Fitting a nanobody to the helical face of a dynein light chain

This site on a dynein light chain from Panagrolaimomorpha poses a problem of mixed chemistry. Its helices set greasy and aromatic side chains beside glutamates, lysines and an arginine. A binder has to cover the nonpolar patches while leaving the nearby charges access to water or to a suitable partner.

Target sequence: MKALTSPTLSSSSTSSTTINDDSIEPRITIKTVETENQKLLYAQQIIRELILSGKREEKDVAAKLKQSFDKTFGGTWHCIVGTSFGANLTHLENSFLYFYVENFAVMIFKCV

Starting nanobody (VHH, 112 residues): EVQLVESGGGLVQAGGSLRLSCVASGITIGGKLMAWYRQPPGNERDWVATIIGSLTFYADSVKGRFTVSRDNAKNTLYLQMNSLEPEDTATYYCWDFLNDIWGQGTLVTVSS

Here is the predicted structure of the unmutated complex.
Amino acid sequence: MKALTSPTLSSSSTSSTTINDDSIEPRITIKTVETENQKLLYAQQIIRELILSGKREEKDVAAKLKQSFDKTFGGTWHCIVGTSFGANLTHLENSFLYFYVENFAVMIFKCV
Amino acid sequence: EVQLVESGGGLVQAGGSLRLSCVASGITIGGKLMAWYRQPPGNERDWVATIIGSLTFYADSVKGRFTVSRDNAKNTLYLQMNSLEPEDTATYYCWDFLNDIWGQGTLVTVSS
């Protein structure tokens, strides 16, 4: 049994490169999902669209993800995108996503 | 430059069907994130459906009744609305995620 522990998260590592597609697409690795699968799939597709369109700046990706989540699901969402960071935060129930796109960590959540 | 023009709205009796169209110009919509929203009279704009590539996502209120699709040859986004209810009465808008562009809207009125 192996556990990969972060300051705010405890998980068993499940490597996922199970998504092999017919085109050049970014690899996505799921770390922690505390929301319904629809939002996870939605976030993955938004990232794919941004990367394929050439938007790769971390702050710009974070801004577009937040914009889309706010418009689609309502409320006030937050998004962090980076290659390396620690995080300690409290989020609303069923409102947390954490995954990697290639070497970028993406964290999306709602607070209060 | 980028323009989205909705059409196909009108008056329909409850239980009826209607197909909305959104013709895009200035961009090619194939594969890209496109969405339908609606604004009921006196209310805020609500998400209805999103299409990204071949994947589709729906608000709970329309699942099983509405189908989003596109015809790449005509550069047109569609919303097939079946089993319409009076609460579906709204102005329907299409949205281009990358450019944050909206169409002018097409009014759908569902009478009982």
């Amino acid at each position: 049994m192996k556990a990969l522990t972060s300051p705010t998260l405890s998980s068993s590592s499940t490597s996922s490169t199970t998504i092999n597609d017919d085109s050049i697409e970014p690899r996505i690795t799921i770390k922690t999902v505390e929301t319904e699968n629809q939002k996870l799939l939605y976030a993955q597709q938004i990232i794919r669209e941004l990367i394929l369109s050439g938007k790769r700046e971390e702050k710009d990706v974070a801004a577009k993800l937040k914009q889309s989540f706010d418009k689609t699901f309502g409320g006030t969402w937050h998004c962090i995108v980076g290659t390396s960071f620690g995080a300690n935060l409290t989020h609303l129930e069923n409102s947390f996503l954490y995954f990697y796109v290639e070497n970028f960590a993406v964290m999306i959540f709602k607070c209060v | 430059e980028v323009q989205l023009v909705e059409s196909g709205g009108g008056l329909v009796q409850a239980g009826g069907s209607l197909r909305l169209s959104c013709v895009a110009s200035g961009i090619t919509i194939g594969g890209k994130l496109m969405a339908w929203y609606r604004q009921p009279p006196g209310n805020e704009r609500d998400w209805v459906a999103t299409i990204i590539g071949s994947l589709t996502f729906y608000a709970d209120s329309v699942k099983g009744r509405f189908t989003v699709s596109r015809d790449n040859a005509k550069n047109t986004l569609y919303l097939q609305m079946n089993s319409l209810e009076p609460e579906d009465t709204a102005t329907y808008y299409c949205w281009d995620f990358l450019n944050d562009i909206w169409g002018q809207g097409t009014l759908v009125t569902v009478s009982s």

Residues are numbered sequentially along each chain, without an antibody numbering scheme, and every substitution is in the nanobody. All structures and outcomes here are model predictions, so experiments might show something different.

At the start, the nanobody's CDR2 lies against target Q38, L41, Y42 and Q45, while CDR1 meets target I46 and E49. CDR3 reaches from those two residues across to target K64, Q67 and K71. Framework residues Y37 and W47 add contacts around target K71 and T72. Each mutant is made from the best design so far and compared with it.

Mutant 1. I52T/F57D ranks far lower than the starting design. In CDR2, I52 rests against target Q45, and F57 covers target Q38, L41 and Y42. The mutant cannot be placed reliably, so its new contacts are unknown. Both substitutions remove nonpolar surface, and burying an aspartate beside a leucine and a tyrosine is probably costly.

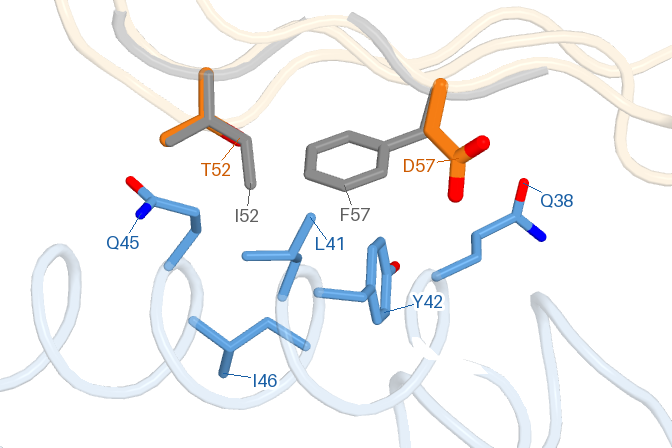
I52T/F57D overlaid on the earlier pose near target Q38, L41, Y42 and Q45, with old side chains gray, new ones orange and target residues blue. Dashes in these pictures mark polar contacts in a single prediction; the description keeps to bonds found in a majority of the models.

Mutant 2. With G31Q/D100V, predicted binding is much weaker. G31 in CDR1 only grazes target R48 and E49, whereas D100 in CDR3 hydrogen-bonds to target Q67. A valine side chain cannot make that bond, which may contribute, but no dependable pose emerges to show either substitution's role.

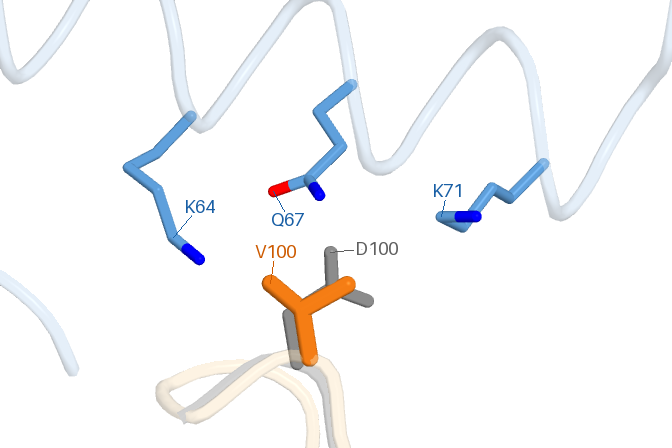
D100V overlaid on the earlier pose beside target K64, Q67 and K71.

Mutant 3. The calculation strongly disfavors F97S/D100G. F97 in CDR3 has a broad footprint, touching target I46, E49, L50, K64 and S68, with a backbone hydrogen bond to K64. Serine is too small to fill that space, and glycine gives up the side-chain bond to target Q67. Together these losses plausibly explain why the model finds no convincing arrangement.

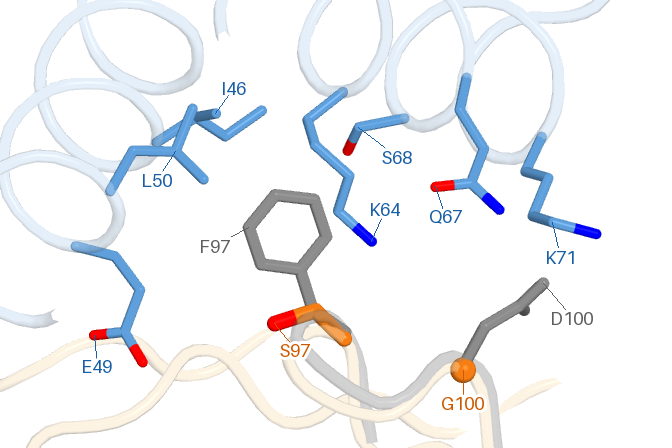
F97S/D100G overlaid on the earlier pose among target I46, L50, K64, Q67 and S68.

Mutant 4. G31K/F57I ranks about level with the starting design, which is kept. K31 forms a salt bridge with target D22, and I57 retains target Q38 and Y42 while exchanging L41 for F73. Nanobody L33 gains target Y42, and nanobody L55 loses target Q45. An aliphatic residue seems acceptable at 57, although gains and losses may be cancelling.

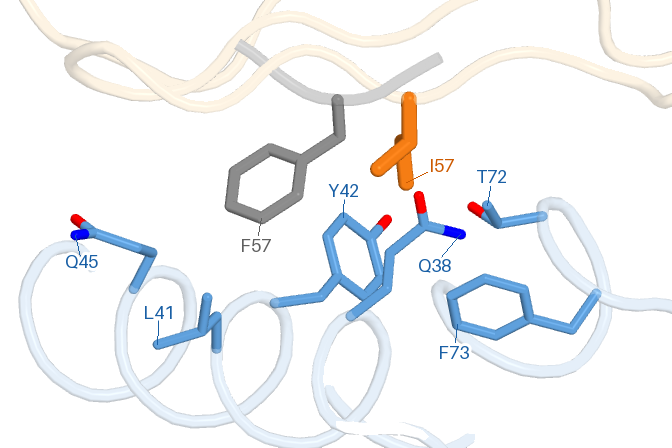
F57I beside target Q38, L41, Y42 and F73.

Mutant 5. G31V/F97Y is inferior by the score, and its placement is uncertain. Tyrosine adds a hydroxyl to a ring that sits near target I46 and L50, where there may be little room for it. Valine, meanwhile, restricts the CDR1 backbone more than glycine does. Either could be responsible.

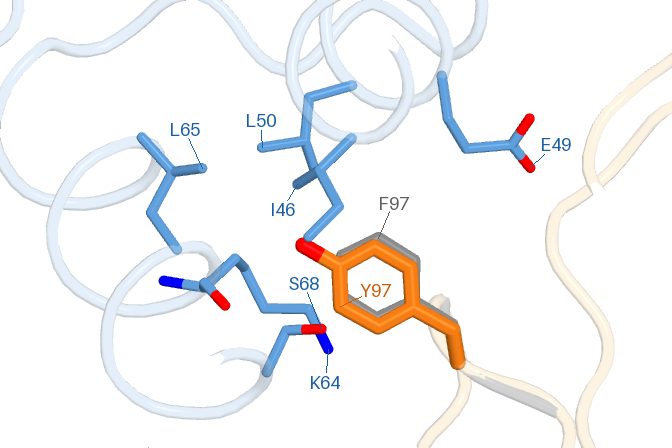
F97Y overlaid on the earlier pose near target I46, E49, L50 and K64.

Mutant 6. F57H/D100W is expected to reduce affinity sharply. Histidine brings a more polar ring to the patch at target L41 and Y42, and tryptophan puts a bulky group where aspartate bonds to target Q67. Both are plausible liabilities, but the model offers no trustworthy complex in which to inspect them.

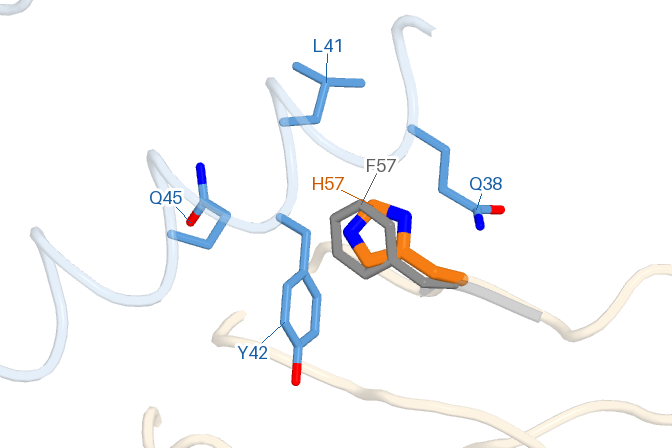
F57H overlaid on the earlier pose beside target Q38, L41 and Y42.

Mutant 7. L33N/G53R ranks higher and becomes the best design so far. G53 in CDR2 has no steady contact, but R53 forms a salt bridge with target E25 and lies against target R48. Arginines can stack despite their like charge, especially with an acid nearby. In CDR1, N33 gives up leucine's contact with target I46 but keeps the backbone hydrogen bond to target E49, while nanobody K32 loses its packing against E49. The new arginine contacts are the likelier source of the gain, though neither substitution is tested alone.

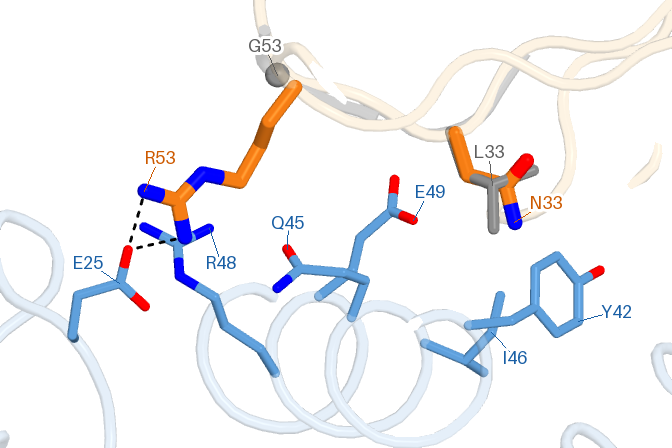
L33N/G53R with target E25, I46, R48 and E49.

Mutant 8. Predicted binding is far weaker for F97E/L98N, which yields no reliable pose. F97 still covers target I46, E49 and L50, and its CDR3 neighbor L98 now lies against target S53 and K55. Glutamate would bring a negative charge to the nonpolar pair and to an existing acid, while asparagine removes more hydrophobic surface. That mismatch may account for the drop.

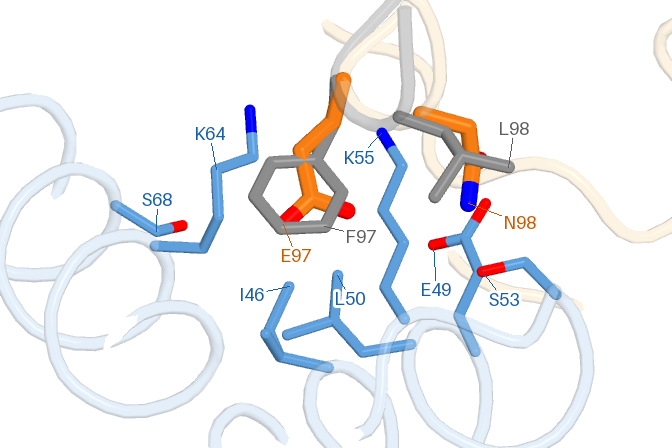
F97E/L98N overlaid on the earlier pose near target I46, E49, L50, S53 and K55.

Mutant 9. K32R/F57L is superior by the score and is carried forward. R32 in CDR1 only brushes target E49, as the lysine does. L57 keeps target Q38 and Y42 and trades L41 for F73, while nanobody L55 shifts from target Q45 to L41. Nanobody N33 now touches and hydrogen-bonds to target Y42. A closer fit around this tyrosine may explain the gain. Isoleucine reaches the same three residues from 57 in mutant 4 without a net benefit, so shape or the accompanying substitutions may matter too.

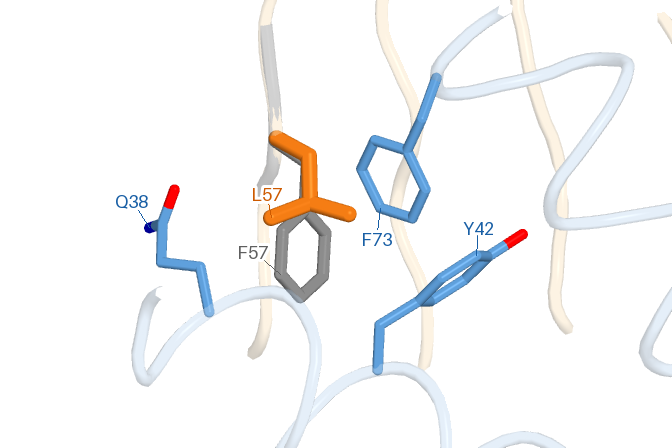
F57L near target Q38, Y42 and F73, with the old binder overlaid on the new pose.

Mutant 10. Although chemically conservative, R53K/L98I ranks far lower. K53 preserves the salt bridge with target E25, but loses the packing against target R48 and the hydrogen bond that R53 now makes to target Q45. I98 touches target E49 instead of S53 and K55, and nanobody N33 and T50 lose their packing against target Y42. Positive charge alone may not replace arginine's flat, hydrogen-bonding tip, though the change at 98 could share the blame.

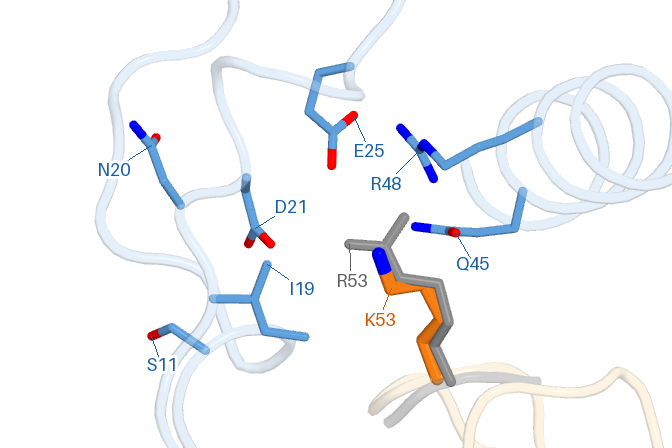
R53K with target E25, Q45 and R48.

Mutant 11. N33L/R53S is heavily disfavored by the calculation. The restored leucine touches target Y42 and I46 but cannot hydrogen-bond to the tyrosine. S53 only skims target Q45, leaving E25 and R48 behind. Nanobody T50 and I52 also lose target Y42. New hydrogen bonds from nanobody Y37 to the target K71 backbone, and from the L98 backbone to target K64, apparently do not compensate.

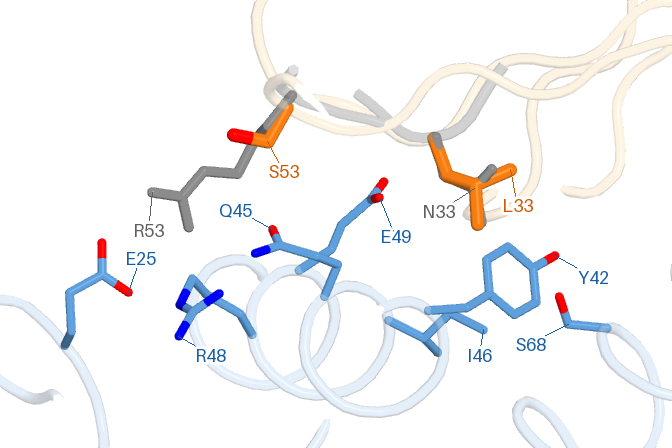
N33L/R53S with target E25, Y42, Q45, I46 and R48.

Mutant 12. R53Y/L55I is expected to reduce affinity greatly. Y53 rests against target Q45 and R48 and hydrogen-bonds to R48, but has no charge to pair with target E25. In CDR2, I55 touches target Q45 in place of L41 and Y42. Nanobody N33 and I52 also lose packing against Y42, although nanobody Y37 gains a bond to the target K71 backbone. The lost salt bridge and thinner cover over the tyrosine are both likely costs.

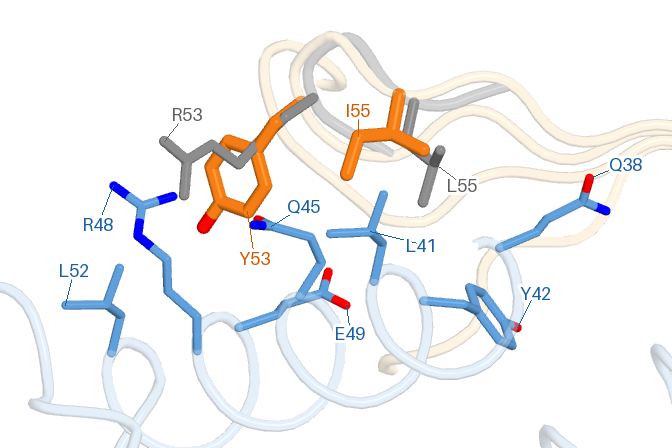
R53Y/L55I among target L41, Y42, Q45 and R48.

Mutant 13. By the score, I52F/R53Y is far inferior. F52 keeps target Q45 but exchanges Y42 for E49, and Y53 makes only a glancing contact with Q45. Nanobody D100 gains a salt bridge with target K71, which seems insufficient to offset the loss of the arginine's contacts and of packing against Y42.

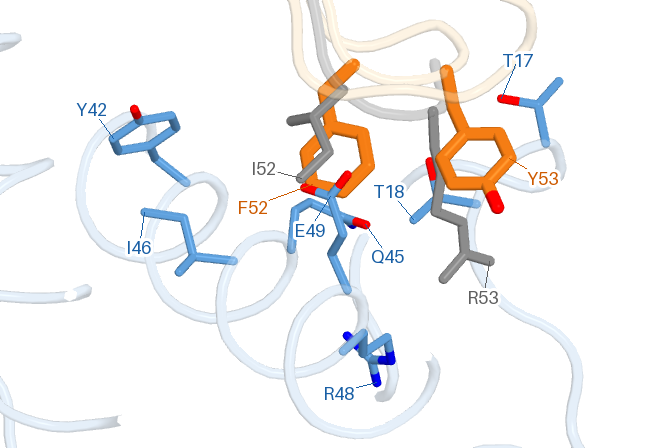
I52F/R53Y with target Y42, Q45, R48 and E49.

Mutant 14. Predicted binding is stronger with W95M/N99I, the new best design so far. Both sites are in CDR3: M95 touches target K71 as the tryptophan does, and neither residue at 99 has a steady contact. Around them, nanobody F97 leaves its packing against target I46, L50 and K64 and meets K71. Nanobody I52 picks up target I46, and Y37 hydrogen-bonds to the target K71 backbone. The slimmer methionine may let the loop settle differently, but the direct contacts do not explain the gain.

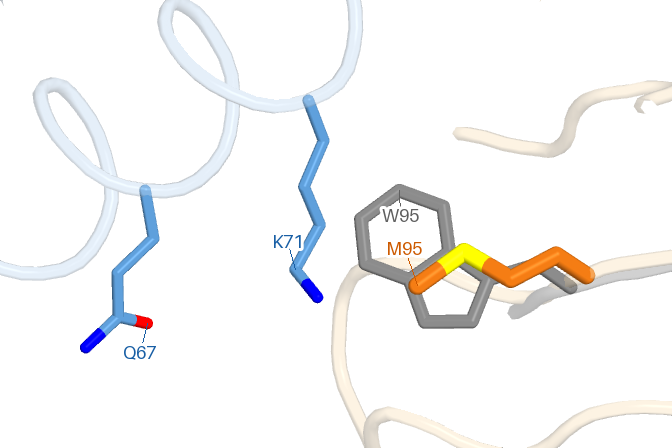
W95M beside target Q67 and K71.

Mutant 15. I52Q/L98N ranks far lower and cannot be positioned with confidence. I52 now spans target Y42, Q45 and I46, while L98 touches target E49 and bonds through its backbone to target K64. Polar amides in both places probably give up useful hydrophobic burial.

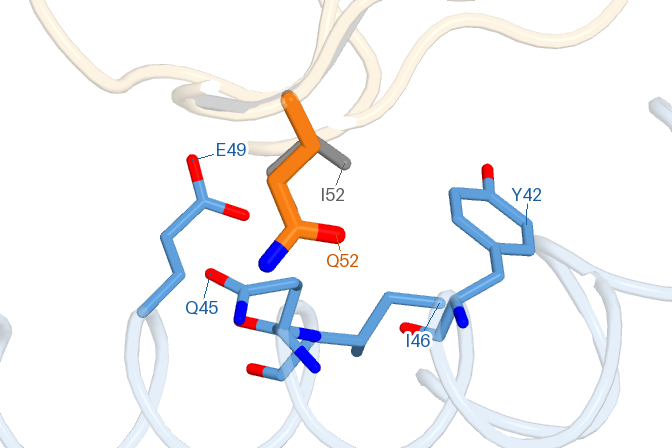
I52Q overlaid on the earlier pose near target Y42, Q45 and I46.

Mutant 16. The calculation strongly disfavors N33K/R53Y, and the pose is unresolved. Lysine is much longer than the asparagine that hydrogen-bonds to target Y42, so it may fit poorly despite the opposite charge of target E49 nearby. Tyrosine at 53 again removes the charged partner for target E25.

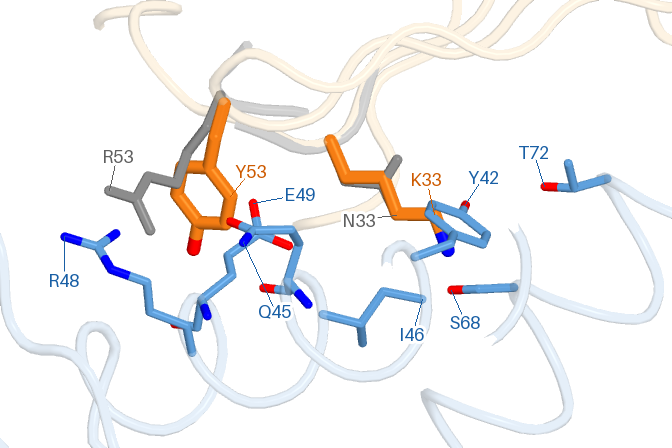
N33K/R53Y overlaid on the earlier pose near target Y42, Q45, R48 and E49.

Mutant 17. For R53W/D100Y, predicted binding is much weaker. In the best design so far, R53 pairs with target E25 and D100 now pairs with target K64. Neutral aromatic rings can form neither salt bridge, a reasonable explanation even though no credible complex is available to check it.

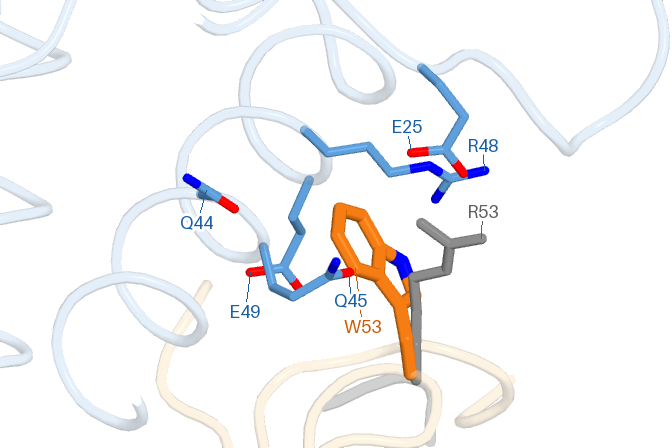
R53W overlaid on the earlier pose beside target E25, Q45 and R48.

Mutant 18. L55I/L57F is far inferior by the score, with no well-defined placement. The two leucines together cover target Q38, L41, Y42 and F73. Isoleucine branches closer to the backbone and phenylalanine is larger, so the pair may disturb this fit. Phenylalanine at 57 is compatible with the earlier designs, which points to context or to the isoleucine.

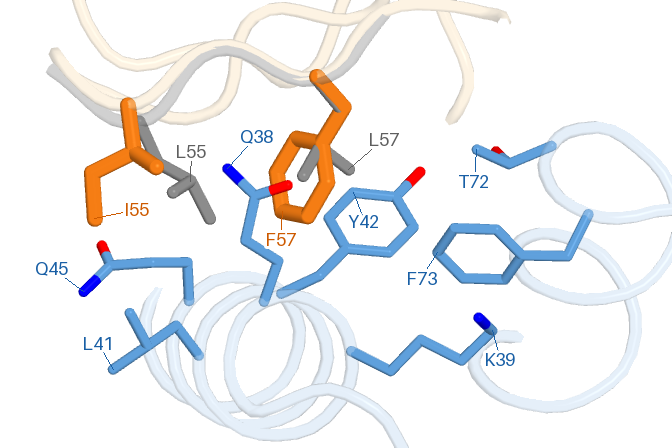
L55I/L57F overlaid on the earlier pose near target Q38, L41, Y42 and F73.

Mutant 19. M34V/F97H is expected to enhance affinity and is kept. Position 34 in CDR1 has no steady target contact before or after. H97 retains the backbone hydrogen bond to target K64 and the contact with K71 but loses S68, and nanobody Y37 loses its bond to the target K71 backbone. Histidine may be tolerated because this position has moved away from target I46 and L50 into more polar surroundings. The contacts themselves do not account for the improvement.

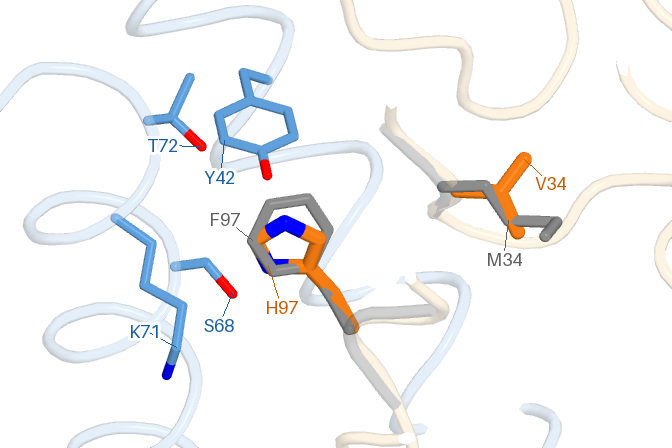
M34V/F97H with target Y42, S68, K71 and T72.

The best design overall is mutant 19, which carries K32R/L33N/M34V/G53R/F57L/W95M/F97H/N99I. It ranks far higher than the start, and its interface is predicted with confidence.

Final sequence: EVQLVESGGGLVQAGGSLRLSCVASGITIGGRNVAWYRQPPGNERDWVATIIRSLTLYADSVKGRFTVSRDNAKNTLYLQMNSLEPEDTATYYCMDHLIDIWGQGTLVTVSS

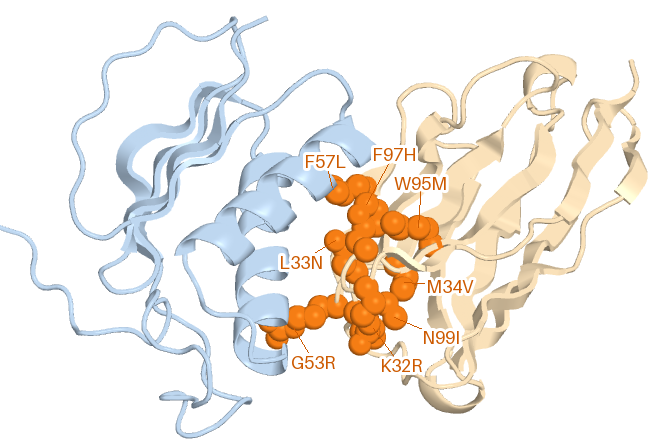
The final complex, with the target pale blue, the nanobody pale orange and side chains that differ from the start shown as orange spheres.

Because the substitutions come in pairs, preferences at single positions remain inferences. The predictions favor close nonpolar cover around target Y42 and its neighbors L41, I46 and F73, supplied by nanobody I52, L55 and L57. Nanobody T50 and N33 also meet the tyrosine, with N33 adding a hydrogen bond. Beside this patch they favor arginine at nanobody position 53, where one side chain pairs with target E25, bonds to Q45 and lies against R48.

At the other end of the site, the predictions favor nanobody D100 opposite target K64, leucine at 98, and backbone hydrogen bonds to K64 from 97 and 98. Nanobody M95, H97 and Y37 surround target K71, and W47 covers target T72. The preference at 97 appears to depend on the pose: phenylalanine while it faces target I46 and L50, with histidine acceptable once it faces K71.

The calculation disfavors mutants that put polar residues at nanobody positions 52, 57 or 98, or that replace R53 or D100. Even the close exchanges R53K, L55I and L98I appear only in mutants that rank far lower, so this target seems to ask for the shape of each side chain as well as its charge or hydrophobicity.